The most distinctive feature of this site is an exposed arginine on a loop, close to the edge of a β-sheet whose face offers threonine, isoleucine and glutamine side chains. It belongs to a putative SUI1 translation initiation factor from a eukaryote, and the binder is a nanobody. Everything reported here, structures and outcomes alike, is computed; none of it has been measured.

Target sequence: MFFGFDTEGIKDPFKQIGSVDNGSSASRIVHIRNHQRNGRKSVTTVQGLEESLDLKKMVRALKKEFSCNGTIIAHAEHGSIIQLQGDKRQDVVKFLEREKLVTPDQIRIHGA
Starting nanobody: QVQLQESGGGLVQAGGSLRLSCAVSGSFSSITDVDWYRQAPGKQRELVASLILGEGTEYADSVKGRFTITRDNAKNTVYLQMNSLKPEDTAVYYCHADVLDISRDIRYYDYWGQGTQVTVSS

Co-folded model of the target and the binder:
Amino acid sequence: MFFGFDTEGIKDPFKQIGSVDNGSSASRIVHIRNHQRNGRKSVTTVQGLEESLDLKKMVRALKKEFSCNGTIIAHAEHGSIIQLQGDKRQDVVKFLEREKLVTPDQIRIHGA
Amino acid sequence: QVQLQESGGGLVQAGGSLRLSCAVSGSFSSITDVDWYRQAPGKQRELVASLILGEGTEYADSVKGRFTITRDNAKNTVYLQMNSLKPEDTAVYYCHADVLDISRDIRYYDYWGQGTQVTVSS
Repeated sequence: MFFGFDTEGIKDPFKQIGSVDNGSSASRIVHIRNHQRNGRKSVTTVQGLEESLDLKKMVRALKKEFSCNGTIIAHAEHGSIIQLQGDKRQDVVKFLEREKLVTPDQIRIHGA
Repeated sequence: QVQLQESGGGLVQAGGSLRLSCAVSGSFSSITDVDWYRQAPGKQRELVASLILGEGTEYADSVKGRFTITRDNAKNTVYLQMNSLKPEDTAVYYCHADVLDISRDIRYYDYWGQGTQVTVSS
């Protein structure tokens, strides 16, 4: 019934980036990056979300909640990457934690 | 590498219409934004229209309601439909693309086309 929800807290006292020791999704790291672009444009990328998630539905929710444009790029090696207009790093962190999609130790925030 | 090829410019009378095309070719993972800029003689290059993340549109106030940016994903081409043209729209129009490459790292690159002349006679 509730098995499996304590596993990451017990066996992973610190997050290992890119760890695949178990080969399970529990070691996945979500990378949130801000990319400063030409002309003062900024784009936030979210990489490493589980493939089982409905990322199209998630992007629609993010776009509505943050009032920004967004899209998904699929890639065979890197998985799906979400792009959001502007610097939405902190907003994404709040969303992922609120929706209980990741634990704080699974999140890596990059960029200035 | 990515190349941008503008086409569709030319001479048109005031009140007329033109459709500019920007064909994107080369190696890339995704086109993030496509922008149209214009530069009239003796003036600074100015942003005219943007297609943002493939769906959002933004326009300069001077062209709002007259110009429309659209995309054909099958052809990797972005269009600028220009209606109700005025002599003040006379300029070289440039396509600019912000392109995502995720072949190794997440990297963004910007590219410019060579420009296409639009001349609106009175």

The arginine is R37 of the target. In the starting model it sits among the binder's D98, Y108 and D110, all in CDR3. Nearby, the target's I73 meets S30 of CDR1 and L100 of CDR3, while its T71, Q83 and Q85 lie under L53 of CDR2. Each design below is compared with the parent, meaning the best design so far, and replaces it only if predicted to be better.

The first design carries the swap L100I. In the parent, L100 lies in CDR3 against the target's I73. There is reason to expect that L100I makes binding to the target stronger, so it becomes the parent. I100 still rests on I73, so the listed contacts do not explain the gain; a better fit of the branched side chain is only a possibility.

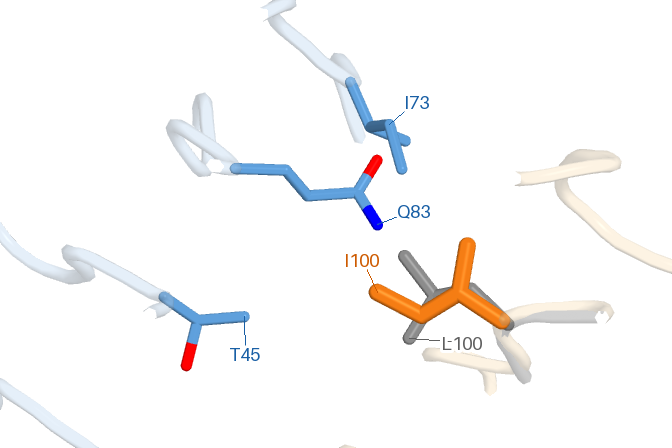
Close-up of L100I, with the old side chain in gray, the new one in orange and the target's T45, I73 and Q83 in blue. Only one of the repeated predictions is pictured each time, with dashes for its possible hydrogen bonds; the text follows the consensus of the predictions, so the two can differ.

The next swap is E58L, at the end of CDR2, where the parent's E58 hydrogen-bonds to the target's Q85. Bearing L58, the binder is predicted to bind far less strongly, and the parent stays. The model finds no reliable placement for this complex. Leucine's side chain cannot hydrogen-bond, which probably leaves Q85 without its polar partner.

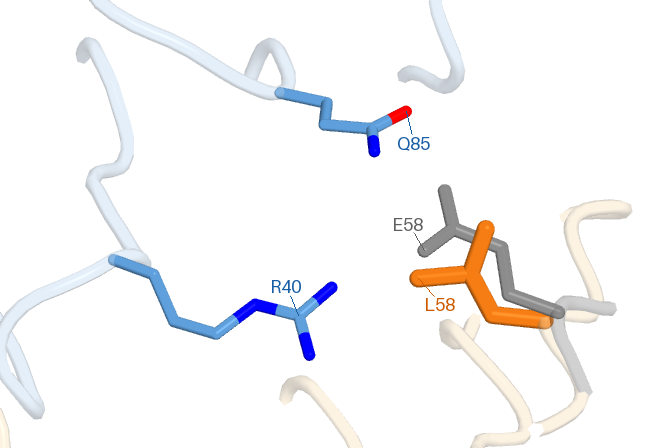
Close-up of E58L, the variant laid onto the earlier design's pose, with the target's R40 and Q85.

Two CDR3 swaps come together next, D98W and I106V. The parent's D98 forms a salt bridge with the target's R37, and I106 sits against the target's H35, T45 and I81. For the D98W and I106V variant, we'd expect binding to be stronger than the parent's, and both swaps are carried forward. W98 now covers the target's R37 and R40, while V106 keeps only H35. In CDR1, the binder's D33 and D35 exchange salt bridges with the target's K41 for ones with R40. A broad aromatic ring over two arginines may help, but the pair cannot be separated.

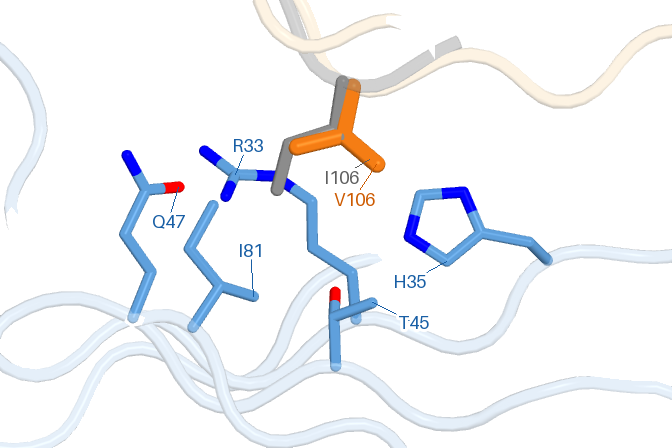
Close-up of I106V, with the target's R33, H35, T45, Q47 and I81.

Another pair follows: S30A in CDR1 and R104P in CDR3. The parent's S30 touches the target's I73, and R104 only grazes H78. Per the run, S30A with R104P appears to be neutral, with predicted binding about the same, and the parent stays. A30 still meets I73, and P104 has no lasting contact. Neither original side chain seems to contribute much.

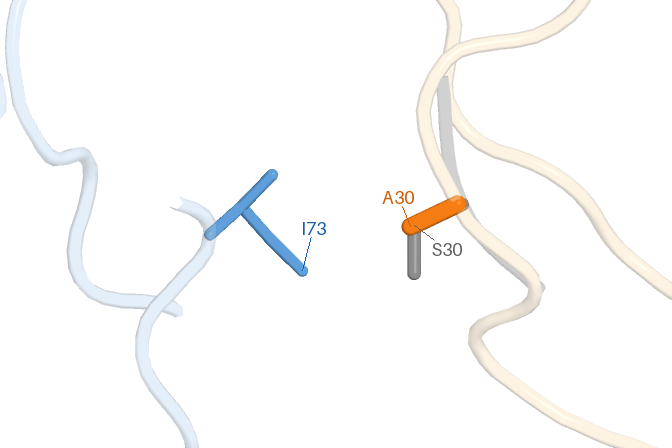
Close-up of S30A, with the target's I73.

S30A returns, now with L53N in CDR2. The parent's L53 spans the target's V43, N69, Q83, L84 and Q85, while S30 again touches I73. Against the target, the S30A and L53N variant is predicted to perform worse than the parent, which is kept. N53 reaches only T71, A30 just brushes I73, and the binder's I52 lets go of N69. A polar amide in place of leucine is a plausible cause, though the swaps were made together.

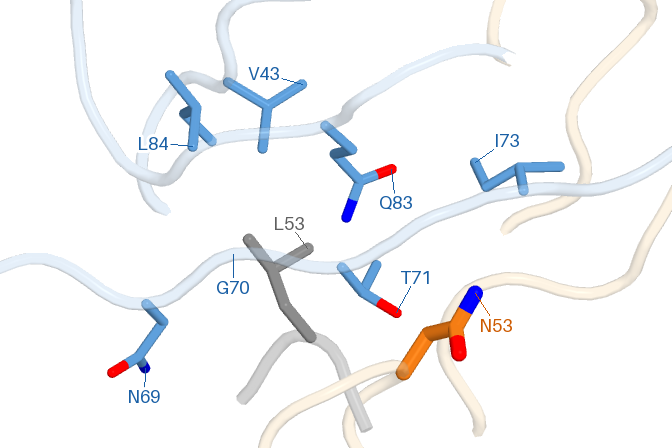
Close-up of L53N, with the target's V43, N69, G70, T71, I73, Q83 and L84.

The next design joins L53A with Y108F. L53 has the broad CDR2 contact just described; Y108, in CDR3, lies over the target's H35, R37, V43 and T45 and hydrogen-bonds to Q83. With L53A and Y108F tried together, binding to the target drops sharply, per the model, and the parent stays. No dependable pose emerges. Phenylalanine keeps the ring but lacks the hydroxyl, so losing the bond to Q83 may matter; this pair alone cannot show which swap is responsible.

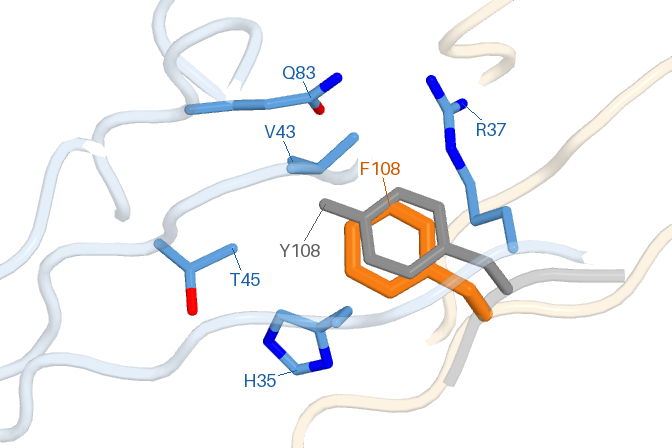
Close-up of Y108F, with the target's H35, R37, V43, T45 and Q83.

R104Q tests CDR3 again, at a side chain that does no more than skim the target's H78. There is reason to expect that R104Q makes binding to the target neither stronger nor weaker, and the parent is unchanged. Q104 has no stable contact either. As with proline earlier, the side chain here appears to matter little.

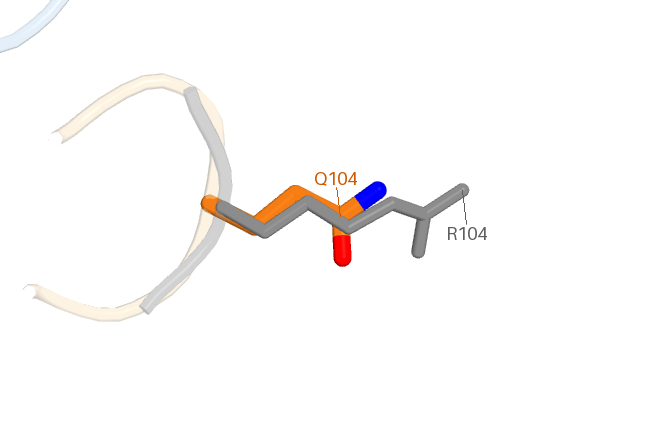
Close-up of R104Q, where no target residue is near enough to be drawn.

L53A is now made alone, removing most of the side chain that covers the target's V43, N69, Q83, L84 and Q85. Bearing L53A, the binder is predicted to bind the target with about the same strength, so the parent stays. A53 merely skirts T71 and Q83, but the binder's E55 gains contact and a hydrogen bond with N69, which may compensate. The result also suggests that L53A alone does not account for the collapse seen when it accompanied Y108F.

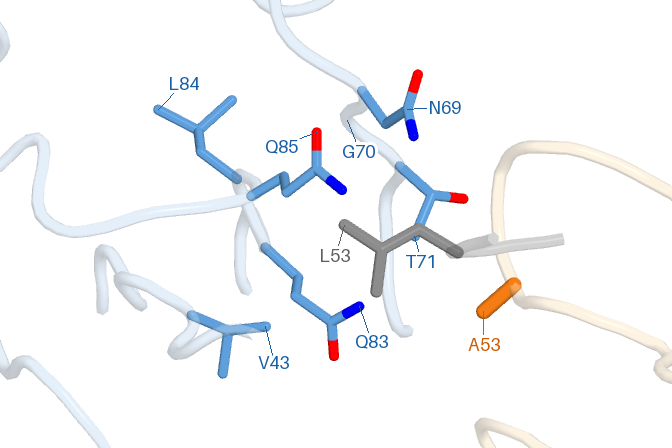
Close-up of L53A, with the target's V43, N69, G70, T71, Q83, L84 and Q85.

Two neighbours in CDR2 change next, S50L and I52V. The parent's S50 lies at the margin of the target's R40, and I52 rests on N69. For the S50L and I52V variant, we'd expect binding to be weaker than the parent's, which remains in place. L50 now leans on R40, but V52 has no steady contact, and the binder's D33 no longer lies against R40. Valine's shorter side chain may explain the loss at N69; the contribution of each swap is unresolved.

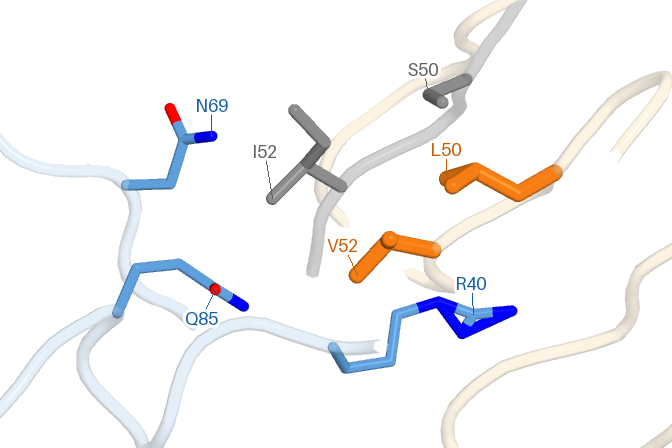
Close-up of S50L and I52V, with the target's R40, N69 and Q85.

L51Q sits between those two positions. The parent's L51 makes only marginal contact with the target's R40. Per the run, L51Q appears to boost binding, and this predicted gain makes it the new parent. Q51 itself has no steady target contact. Instead, the binder's I52 moves onto R40 and L53 onto T71 and I73, so the benefit is probably indirect, through the rearranged loop.

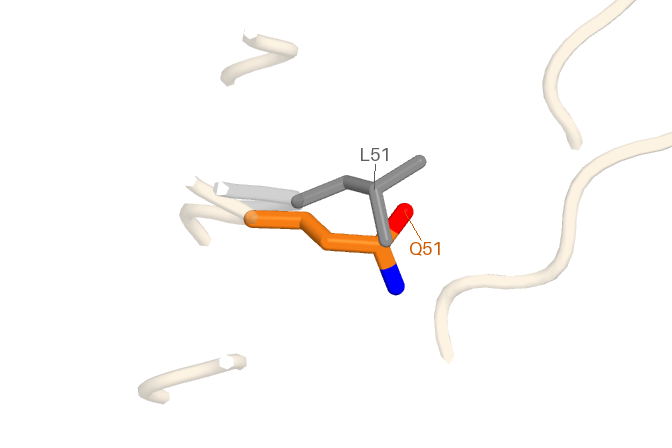
Close-up of L51Q, the old binder laid onto the new pose, with no target residue near enough to be drawn.

With L53 now resting on the target's T71 and I73, the swap L53Q tests that contact. Against the target, the L53Q variant is predicted to perform worse than the parent, and is dropped. Q53 keeps T71 but loses I73. A polar side chain is likely a poorer partner for isoleucine than leucine is.

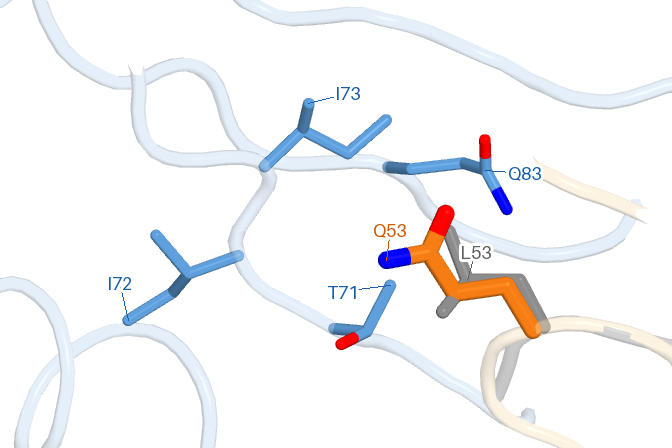
Close-up of L53Q, with the target's T71, I72, I73 and Q83.

W98E and S103G are both in CDR3. The parent's W98 covers the target's R37 and R40, and S103 touches H78. With W98E and S103G tried together, binding to the target falls steeply, per the model, and the parent stays. E98 forms a salt bridge with R37 but gives up R40, while the backbone of G103 hydrogen-bonds to Q47 and H78. The new charge pairing seems not to replace the tryptophan's broad cover, although glycine's flexibility could also contribute.

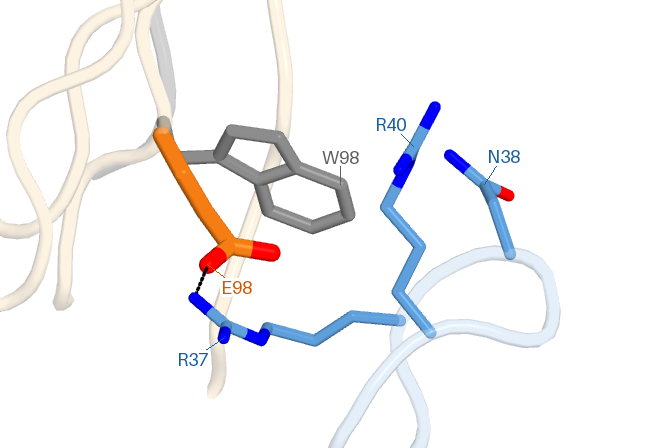
Close-up of W98E, with the target's R37, N38 and R40.

S29L lies in CDR1, where the parent's S29 is just within reach of the target's H75. There is reason to expect that S29L makes binding to the target weaker, and the parent is retained. L29 finds no steady contact, and in CDR3 the binder's R104 loses its backbone hydrogen bond to Q47 while V106 loses I81. A greasy side chain without a nonpolar partner probably gains nothing here.

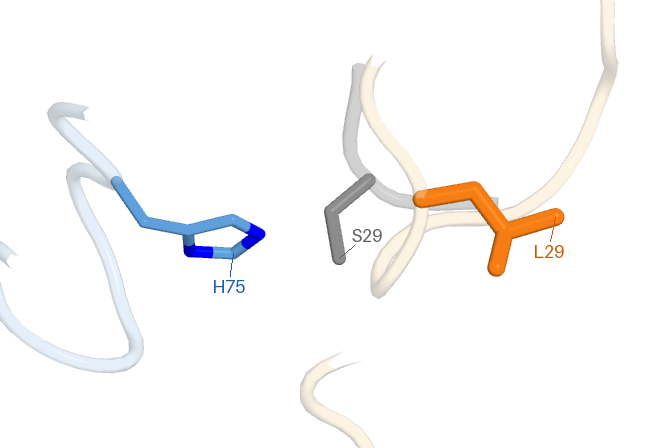
Close-up of S29L, with the target's H75.

V106N goes to the middle of the CDR3 contact, where V106 touches the target's R33, H35, T45, Q47 and I81. Bearing V106N, the binder is predicted to bind the target far less strongly; the parent stays. N106 hydrogen-bonds to Q47 but loses the packing, and the binder's D105 loses its salt bridge with R33. One polar bond probably cannot repay the buried nonpolar contact.

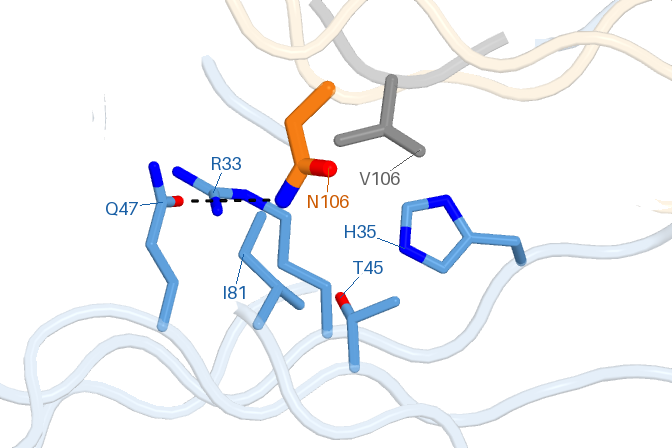
Close-up of V106N, with the target's R33, H35, T45, Q47 and I81.

T32I is in CDR1, where the parent's T32 comes only marginally close to the target's R37. For the T32I variant, we'd expect binding to be much weaker than the parent's, which is kept. I32 gains I73, but the binder's L53 loses it. That exchange may cancel the benefit, yet the contacts do not explain so large a drop.

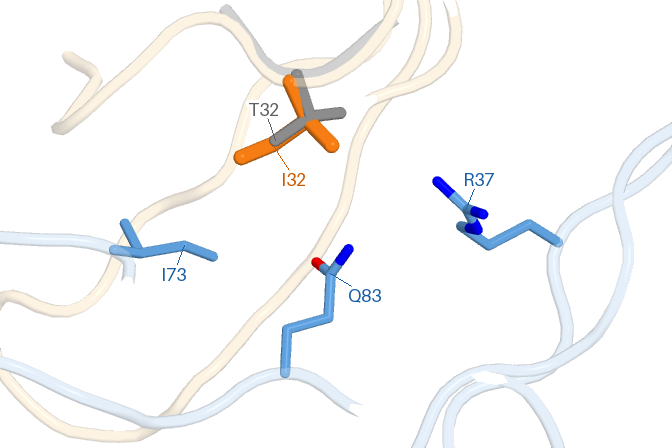
Close-up of T32I, with the target's R37, I73 and Q83.

D33Q removes a CDR1 acid that forms salt bridges with the target's R37 and R40. Per the run, D33Q appears to compromise binding badly, a predicted loss that leaves the parent in place. Q33 keeps a hydrogen bond to R37, but the binder's I52 and W98 both come away from R40. Losing the negative charge beside two arginines is the likely reason.

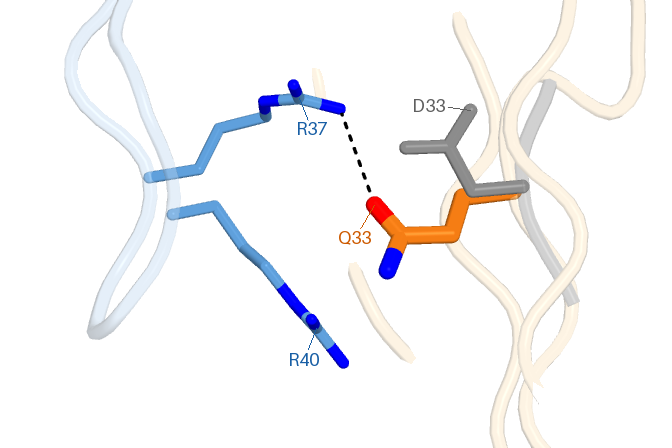
Close-up of D33Q, with the target's R37 and R40.

Y108T returns to the CDR3 tyrosine that lies over the target's H35, R37, V43 and T45 and hydrogen-bonds to Q83. Against the target, the Y108T variant is predicted to perform far worse than the parent, which stands. The pose shifts: T108 touches R37 and hydrogen-bonds to the backbone of Q36, while the binder's L53 leaves T71 and I73. Threonine has a hydroxyl but no ring, so the lost aromatic surface is the probable cause.

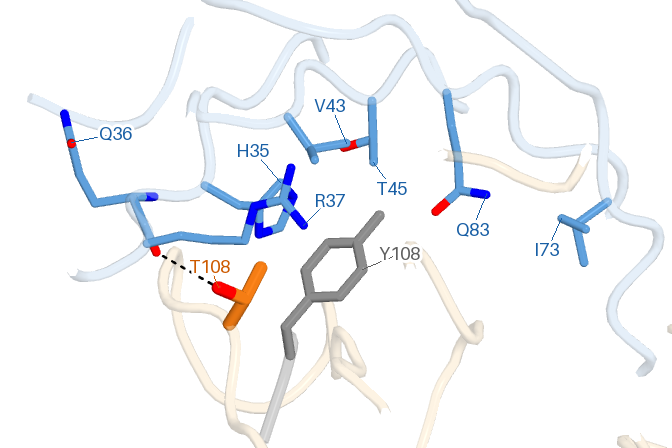
Close-up of Y108T, with the target's H35, Q36, R37, V43, T45, I73 and Q83.

The overall best is therefore the design carrying L100I, D98W, I106V and L51Q, predicted to bind far better than the starting nanobody.

Best design: QVQLQESGGGLVQAGGSLRLSCAVSGSFSSITDVDWYRQAPGKQRELVASQILGEGTEYADSVKGRFTITRDNAKNTVYLQMNSLKPEDTAVYYCHAWVIDISRDVRYYDYWGQGTQVTVSS

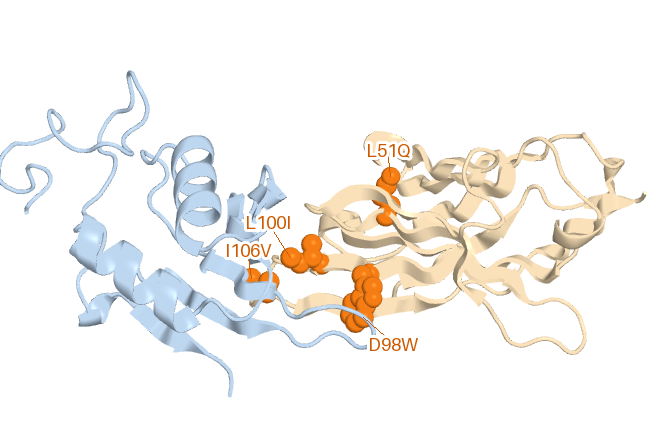
The whole complex, target in pale blue and binder in pale orange, with the side chains that differ from the start as orange spheres.

Taken together, the predictions favor a binder that answers the target's R37 and R40 with both charge and aromatic surface. D33 should stay acidic, and position 98 seems to suit tryptophan better than an acid, though each swap there came with another. Y108 calls for an aromatic ring, probably with its hydroxyl, although the phenylalanine result is confounded by L53A. Position 106 wants a compact nonpolar side chain, not asparagine, against H35, T45 and I81. At position 53 leucine serves well and alanine was tolerated in an earlier parent, whereas polar amides are disfavored. Isoleucine at 100 suits I73, and E58 is best left able to hydrogen-bond. Glutamine at 51 helps without touching the target. The side chain at 104 looks free to vary, and S30 probably is too. What to avoid is added grease at 29 or 32, and, more tentatively, the paired changes at 50 and 52.